Engineer: The target is a bacterial lumazine-binding protein: MHHSSTNDDIAAIQQAALDYLESQHNLDPAQMQRSIHPRMVKRTFWTHRGTGKQYLREASAEEMILLAASYNRDGDKFPATPRKTVEILDVQASVASVKLTADEWIDYMHLVKINDQWTVINVLWAYHDQDLHR

The starting nanobody, numbered sequentially along its chain, is: EVQLVESGGGLVQPGGSLRLSCAASGSIFSNYVMAWYRQAPGKGRELVAGITSYGLTFYADSVKGRFTISRDNAKNTLYLQMNSLRPEDTAVYYCAFLEIDEETGDIRLYWGQGTLVTVSS

This is the structural model for those sequences.
């Protein structure tokens, strides 16, 4: 029982992270919605082109769900075999920390288990090439 | 600036139907992803259905086969036909439009005021 429940948690955490990335590849908002908590926020740093000042750039759960329908619209945002490396950094009872590595960016994720469902609640991301943050 | 007004909510018995409308006004980019979200008491907003400028429709699993999203570009109106309604569909329904600035990647989400749908005996 104890080991079986732990293995189920690892699989569910991995699947939530993969759903987050694959929904964008697949143009699948429902898949994105399953991966994230309704109060999830995605954040990164950004530079305002006009002033040169940095700020936090945010996207809400609702915005990410709809973005999944548009991001890979032309089929050119991912290679034929996309990189989707999931590294679980830590799991403590009902919370987890994950590093998701895609071809052009990295997502540091926090996940929570609520009512037997693991979902992403925070994403802190950056492009591998940080000069693209403008 | 986009302004959104929903209508068509109300009280209906299980198995009934309603048609929601969302009238959009102001300057509208044809590139919007348009969607319906709903929020039941004590829960977060959840996707119900959406439609892109290029014709992709998408639905939450819970409403597939029962709800149909459509739009009438001549009237700048988004519709949601809801059939075979269940008590679980009770929620405030919100029209939402996502604008993406293609040069900057900036995102702006526009919301309507919401319309209440109650499915009860």

All structures and binding effects here are computed estimates, not measurements.

Is binding to the target worse or better with V33L?

Analyst: Worse, by prediction. In the binder's CDR1, V33 rests against target L66. Leucine keeps that contact and reaches target A69, but binder L98 loses target L67, suggesting that the extra bulk disturbs nearby packing.

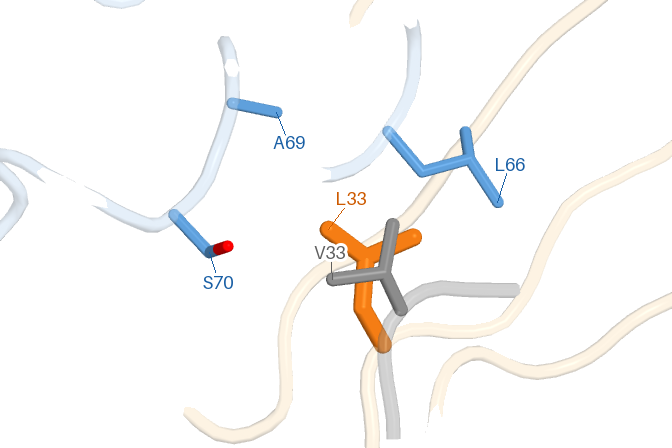
V33L beside target L66, A69 and S70, with the old side chain gray, the new one orange and target residues blue. Throughout, dashed lines are the polar contacts of just the one model drawn; some don't hold up in repeat predictions, and the text doesn't count them.

Engineer: Do A35P, T104S and G105A strengthen or weaken the complex?

Analyst: They are predicted to weaken it greatly. In the baseline, binder A35 touches target L66, while in CDR3 the T104 backbone hydrogen-bonds to target R57 and G105 grazes it. The variant cannot be placed reliably. Proline might distort the backbone, but no mutation is isolated.

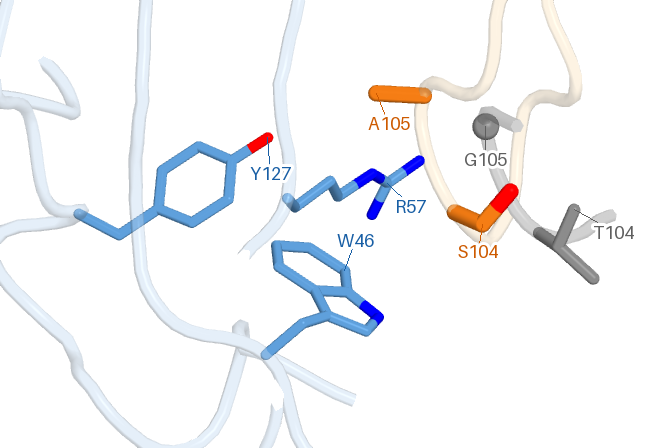
T104S and G105A near target W46, R57 and Y127.

Engineer: Evaluate A35L, L56E and D106S: better binder, worse binder, or equivalent?

Analyst: A far worse predicted binder. Binder L35 still meets target L66, and E56 in CDR2 only brushes target L27. Serine reduces the D106 salt bridge with target R57 to a hydrogen bond. The pose shifts, and binder V33 and Y37 lose target L66, possibly through crowding.

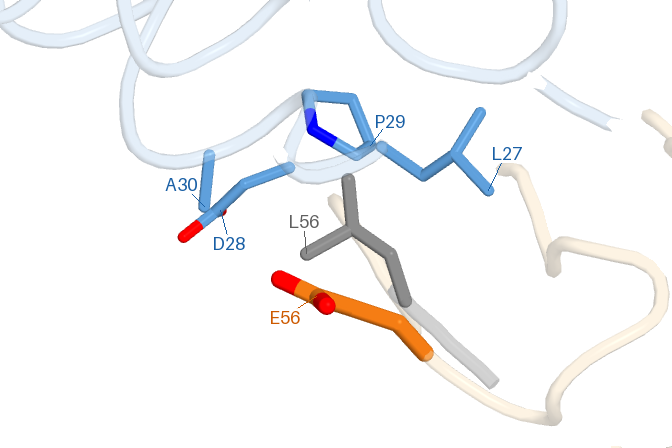
L56E near target L27, D28 and P29, with the old binder overlaid on the new pose.

Engineer: Explain what L98Y, D106T and I107L do to binding.

Analyst: They severely impair modelled binding, leaving no trustworthy pose. In the baseline's CDR3, L98 lies against target E63, L66 and L67, I107 meets target E63, and D106 pairs with target R57. Added bulk or lost charge could be responsible.

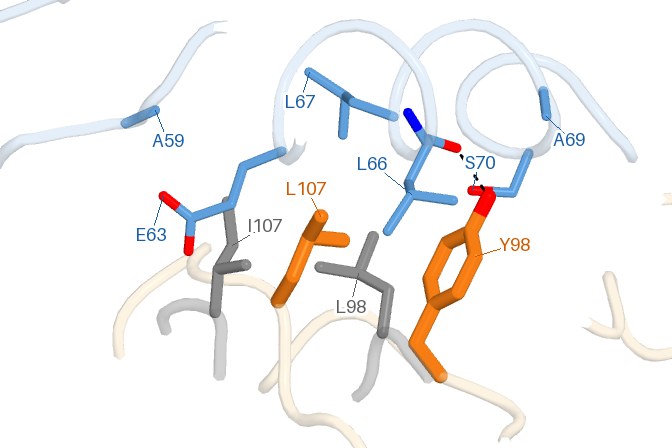
L98Y and I107L beside target E63, L66 and L67.

Engineer: Is binding worse or better with T52I?

Analyst: Neither; the prediction is about the same. Threonine in CDR2 skims target A69, and isoleucine packs against it, but binder Y54 loses its hydrogen bond to that residue's backbone. The effects may cancel, and the baseline keeps threonine.

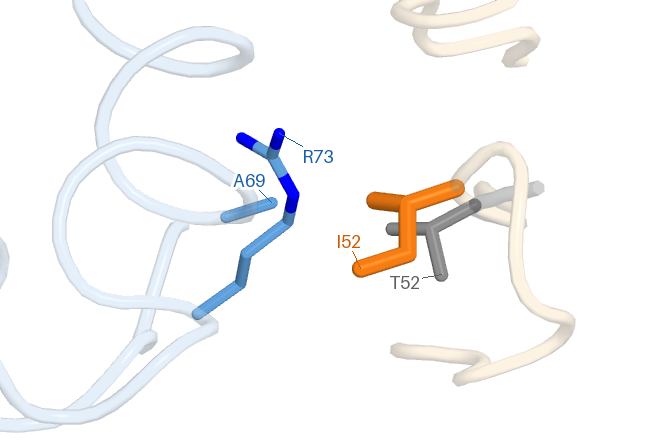
T52I near target A69 and R73.

Engineer: Do T52S, L56R and D106G strengthen or weaken the complex?

Analyst: They are expected to weaken it drastically, and the pose becomes uncertain. Binder T52 and L56 touch the target only lightly in the baseline, so losing the D106 salt bridge to target R57 is a plausible cause, though not an isolated one.

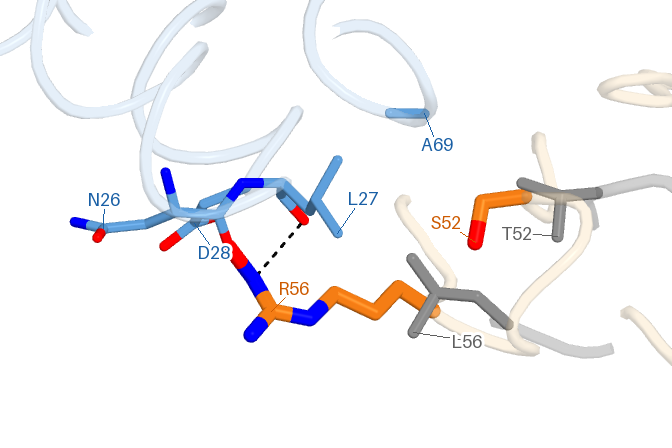
L56R and T52S near target L27, D28 and A69.

Engineer: Does F58L make a better, worse or equivalent binder?

Analyst: A much worse one, as modelled. The binder's F58 ring, in CDR2, covers target P29, L66 and A69. With leucine there is no dependable pose, suggesting that a smaller hydrophobic side chain cannot span this nonpolar patch.

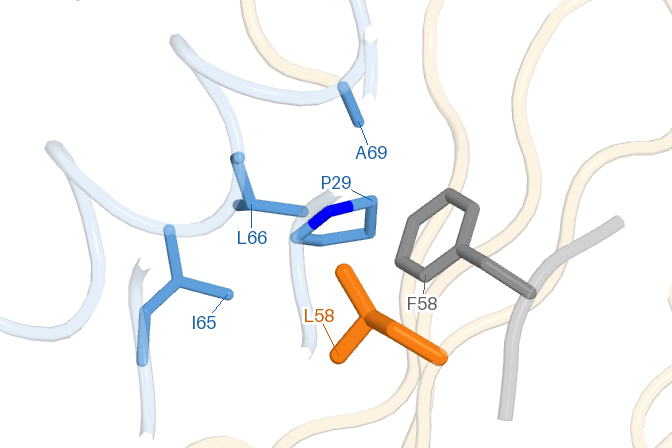
F58L beside target P29, I65, L66 and A69.

Engineer: What does L109Y do to binding?

Analyst: It greatly impairs predicted binding. L109 in CDR3 nestles against E62 and E63 on a target helix. A rigid aromatic ring may fit poorly there, though the variant's placement is too uncertain to confirm that.

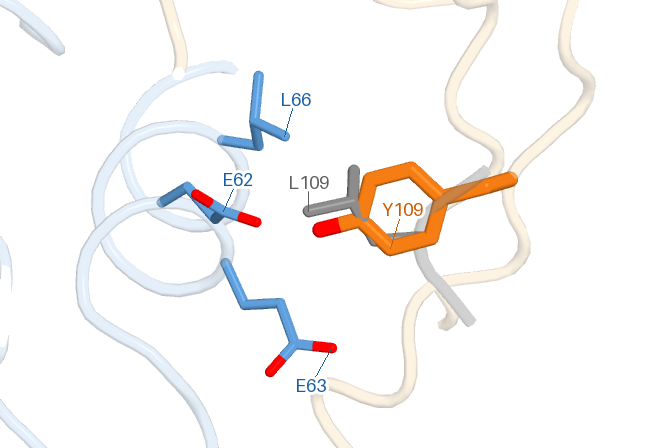
L109Y beside target E62, E63 and L66.

Engineer: Is binding worse or better with S53K, F58G and L109Y?

Analyst: Far worse, by prediction, and no clear pose emerges. Binder S53 only grazes target R73. The damage plausibly comes from removing the F58 ring and repeating L109Y, since mutations at both positions are harmful alone.

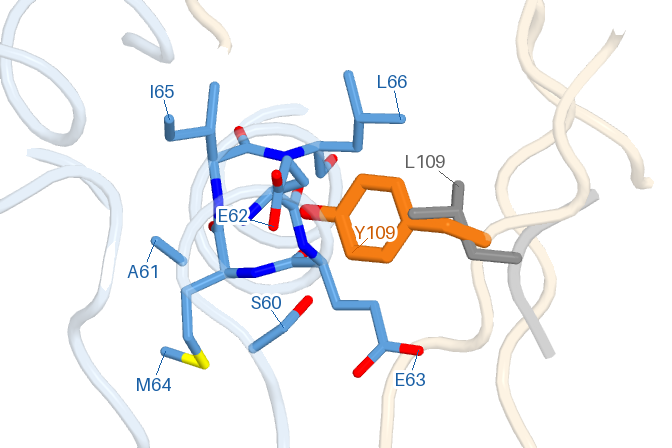
L109Y near target E62, E63 and L66, with the variant overlaid on the earlier pose.

Engineer: Do S53R, L56M and E103K strengthen or weaken the complex?

Analyst: They sharply weaken the computed complex, leaving its arrangement unresolved. In the baseline, S53 skims target R73, L56 skims target L27 and A69, and E103 skims target R49. New positive charges near two target arginines could cause repulsion.

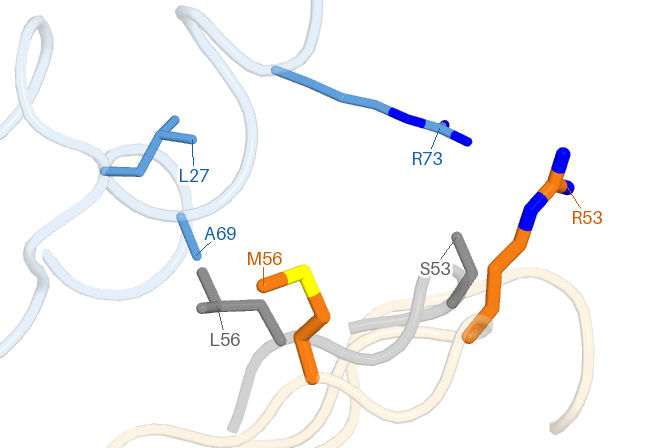
L56M and S53R near target L27, A69 and R73, with the variant overlaid on the earlier pose.

Engineer: Evaluate G105Q, D106N and L109K: better, worse or equivalent?

Analyst: Far worse, as predicted. Binder Q105 hydrogen-bonds to target K42, and K109 forms a salt bridge with target E63, but N106 merely rests against target R57. The pose moves, separating framework L47 from target Q33 and I65, and framework D61 from target R34. The new polar contacts apparently cannot offset these losses.

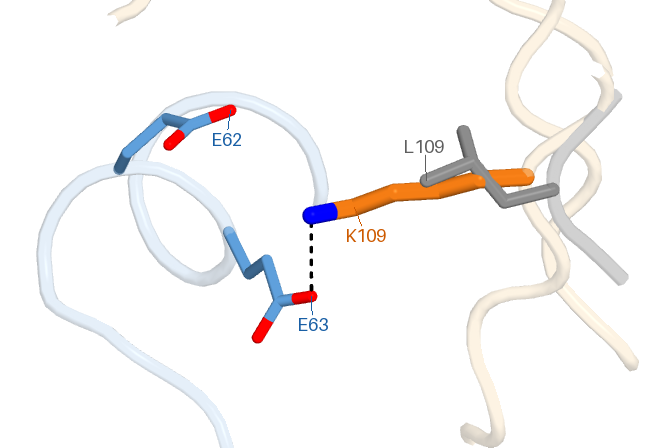
L109K beside target E62 and E63, with the old binder overlaid on the new pose.

Engineer: Explain what L56K does to binding.

Analyst: It enhances predicted binding and joins the baseline. Leucine brushes target L27 and A69, while lysine brushes only L27, so the contacts do not explain the gain. A flexible, charged side chain may suit this edge of the interface.

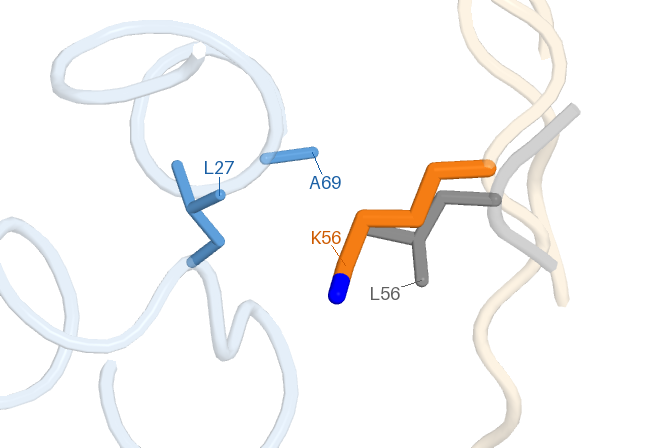
L56K near target L27 and A69.

Engineer: Is binding worse or better with F58W, E102F and L109R?

Analyst: Much worse in the model, despite new contacts. Binder W58 adds target A30 and I65. Position 102 goes from grazing target R73 to lying against target L67, S70 and Y71, and R109 trades packing for a salt bridge with target E62. However, the pose shifts: binder V33 and A35 lose target L66, and Y37 loses its hydrogen bond to the target E62 backbone. The larger side chains may displace these central contacts.

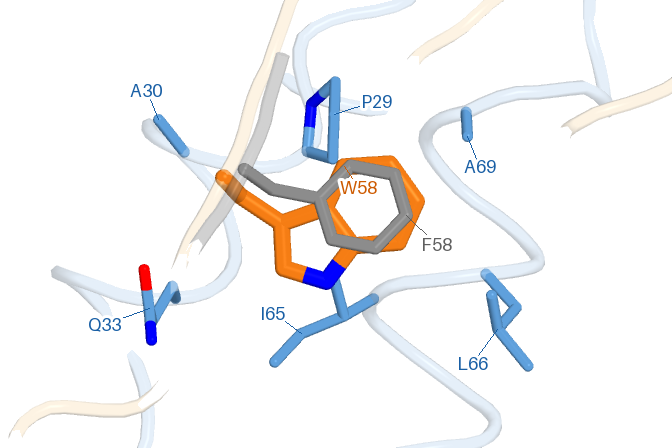
F58W beside target P29, A30, I65, L66 and A69, with the old binder overlaid on the new pose.

Engineer: Do T57I, G105D and I107S strengthen or weaken the complex?

Analyst: They strengthen the predicted complex, and all three enter the baseline. Where binder G105 only skims target R57, aspartate forms a salt bridge with target K77. S107 replaces a nonpolar contact with a hydrogen bond to target E63. Binder D106 also settles against target R57, although binder L47 loses target P29. Binder position 57 makes no lasting contact either way. Better polar matching in CDR3 is the likely reason, but individual contributions are unknown.

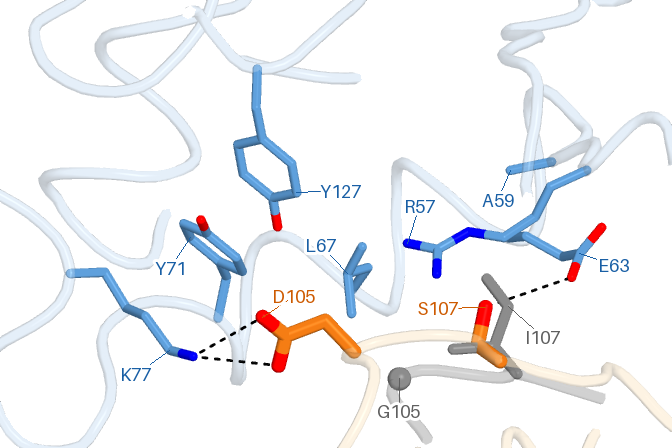
G105D and I107S near target R57, E63, Y71 and K77.

Engineer: Does E99Q make a better, worse or equivalent binder?

Analyst: A roughly equivalent one, by prediction, so the baseline stays. Neither side chain at this CDR3 position steadily touches the target. Binder T104 loses its backbone hydrogen bond to target R57, at little apparent cost.

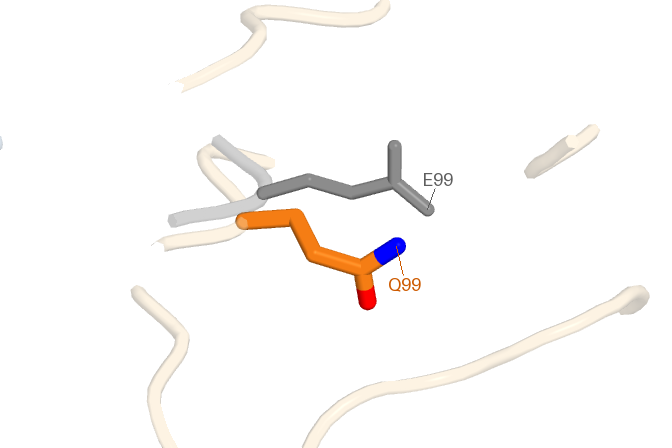
E99Q, with no target residue close enough to draw.

Engineer: What do V33P, L98F and L109I do to binding?

Analyst: They severely impair computed binding. Binder P33 gives up target L66 and only grazes target S70. F98 keeps leucine's partners, while I109 adds target L66 and a backbone hydrogen bond to target E63. Elsewhere, binder N31 loses hydrogen bonds to target S70 and R73, and binder Y54 loses target S70. Proline may reshape CDR1, though the other mutations could contribute.

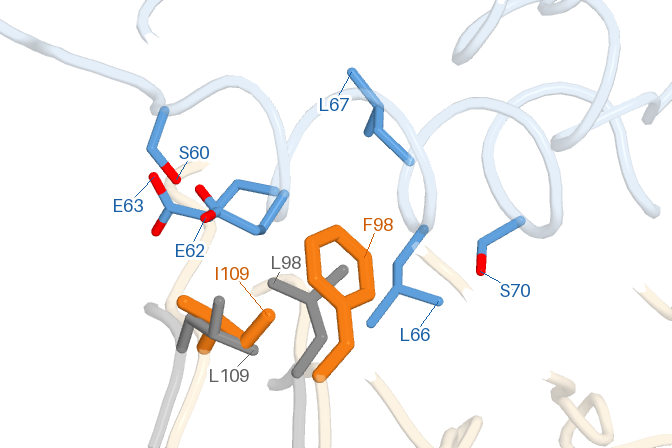
L109I and L98F beside target E62, E63, L66 and L67.

Engineer: Is binding worse or better with F29G, S30G and E99Q?

Analyst: Better, as modelled, and all three are kept. None of these positions holds a steady target contact before or after, yet binder E103 gains a salt bridge with target R49, and binder T104 meets target W46. E99Q alone changes little, so the CDR1 glycines may help by letting the loops adjust, but direct contacts offer no explanation.

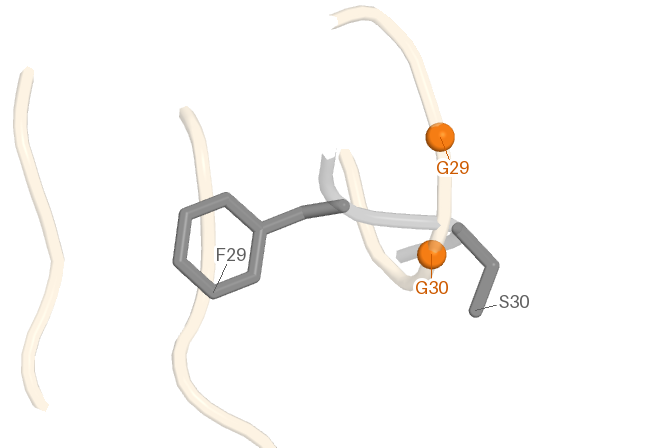
F29G and S30G, with the old binder overlaid on the new pose and no target residue close enough to draw.

Engineer: Which design comes out best overall?

Analyst: The one carrying F29G, S30G, L56K, T57I, E99Q, G105D and I107S, predicted to bind far better than the start: EVQLVESGGGLVQPGGSLRLSCAASGSIGGNYVMAWYRQAPGKGRELVAGITSYGKIFYADSVKGRFTISRDNAKNTLYLQMNSLRPEDTAVYYCAFLQIDEETDDSRLYWGQGTLVTVSS

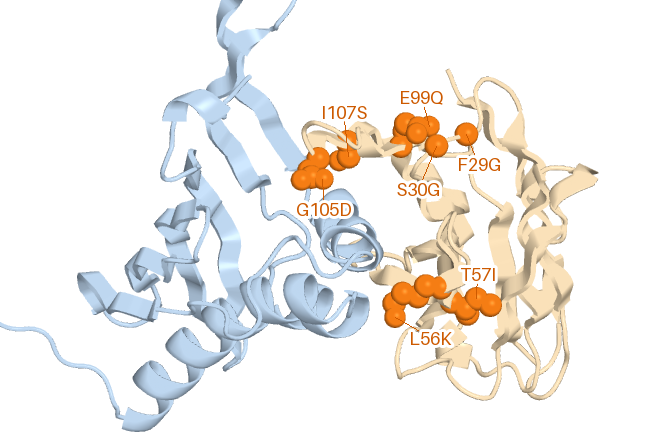
The final complex, with the target pale blue, the binder pale orange and side chains that differ from the start as orange spheres.

Engineer: What does this target want from a binder?

Analyst: The predictions favor a closely fitted hydrophobic center around target L66, supplied by small V33 and A35, aromatic Y37 and F58, and aliphatic L98. Binder L109 and W111 rest against target E62, while binder N31 and Y54 add hydrogen bonds around target A69, S70 and R73.

Around that center, they favor polar partners. In CDR3, acidic E103, D105 and D106 pair with target R49, K77 and R57 respectively, and S107 hydrogen-bonds to target E63. Lysine suits binder position 56, where it reaches the target L27 backbone in the final design.

Single mutations argue against enlarging binder V33, shrinking F58 or putting tyrosine at 109. Combined mutations suggest, less certainly, avoiding proline in CDR1, loss of the D106 charge, positive charges facing target arginines, and bulk that adds contacts at the expense of the fit around target L66.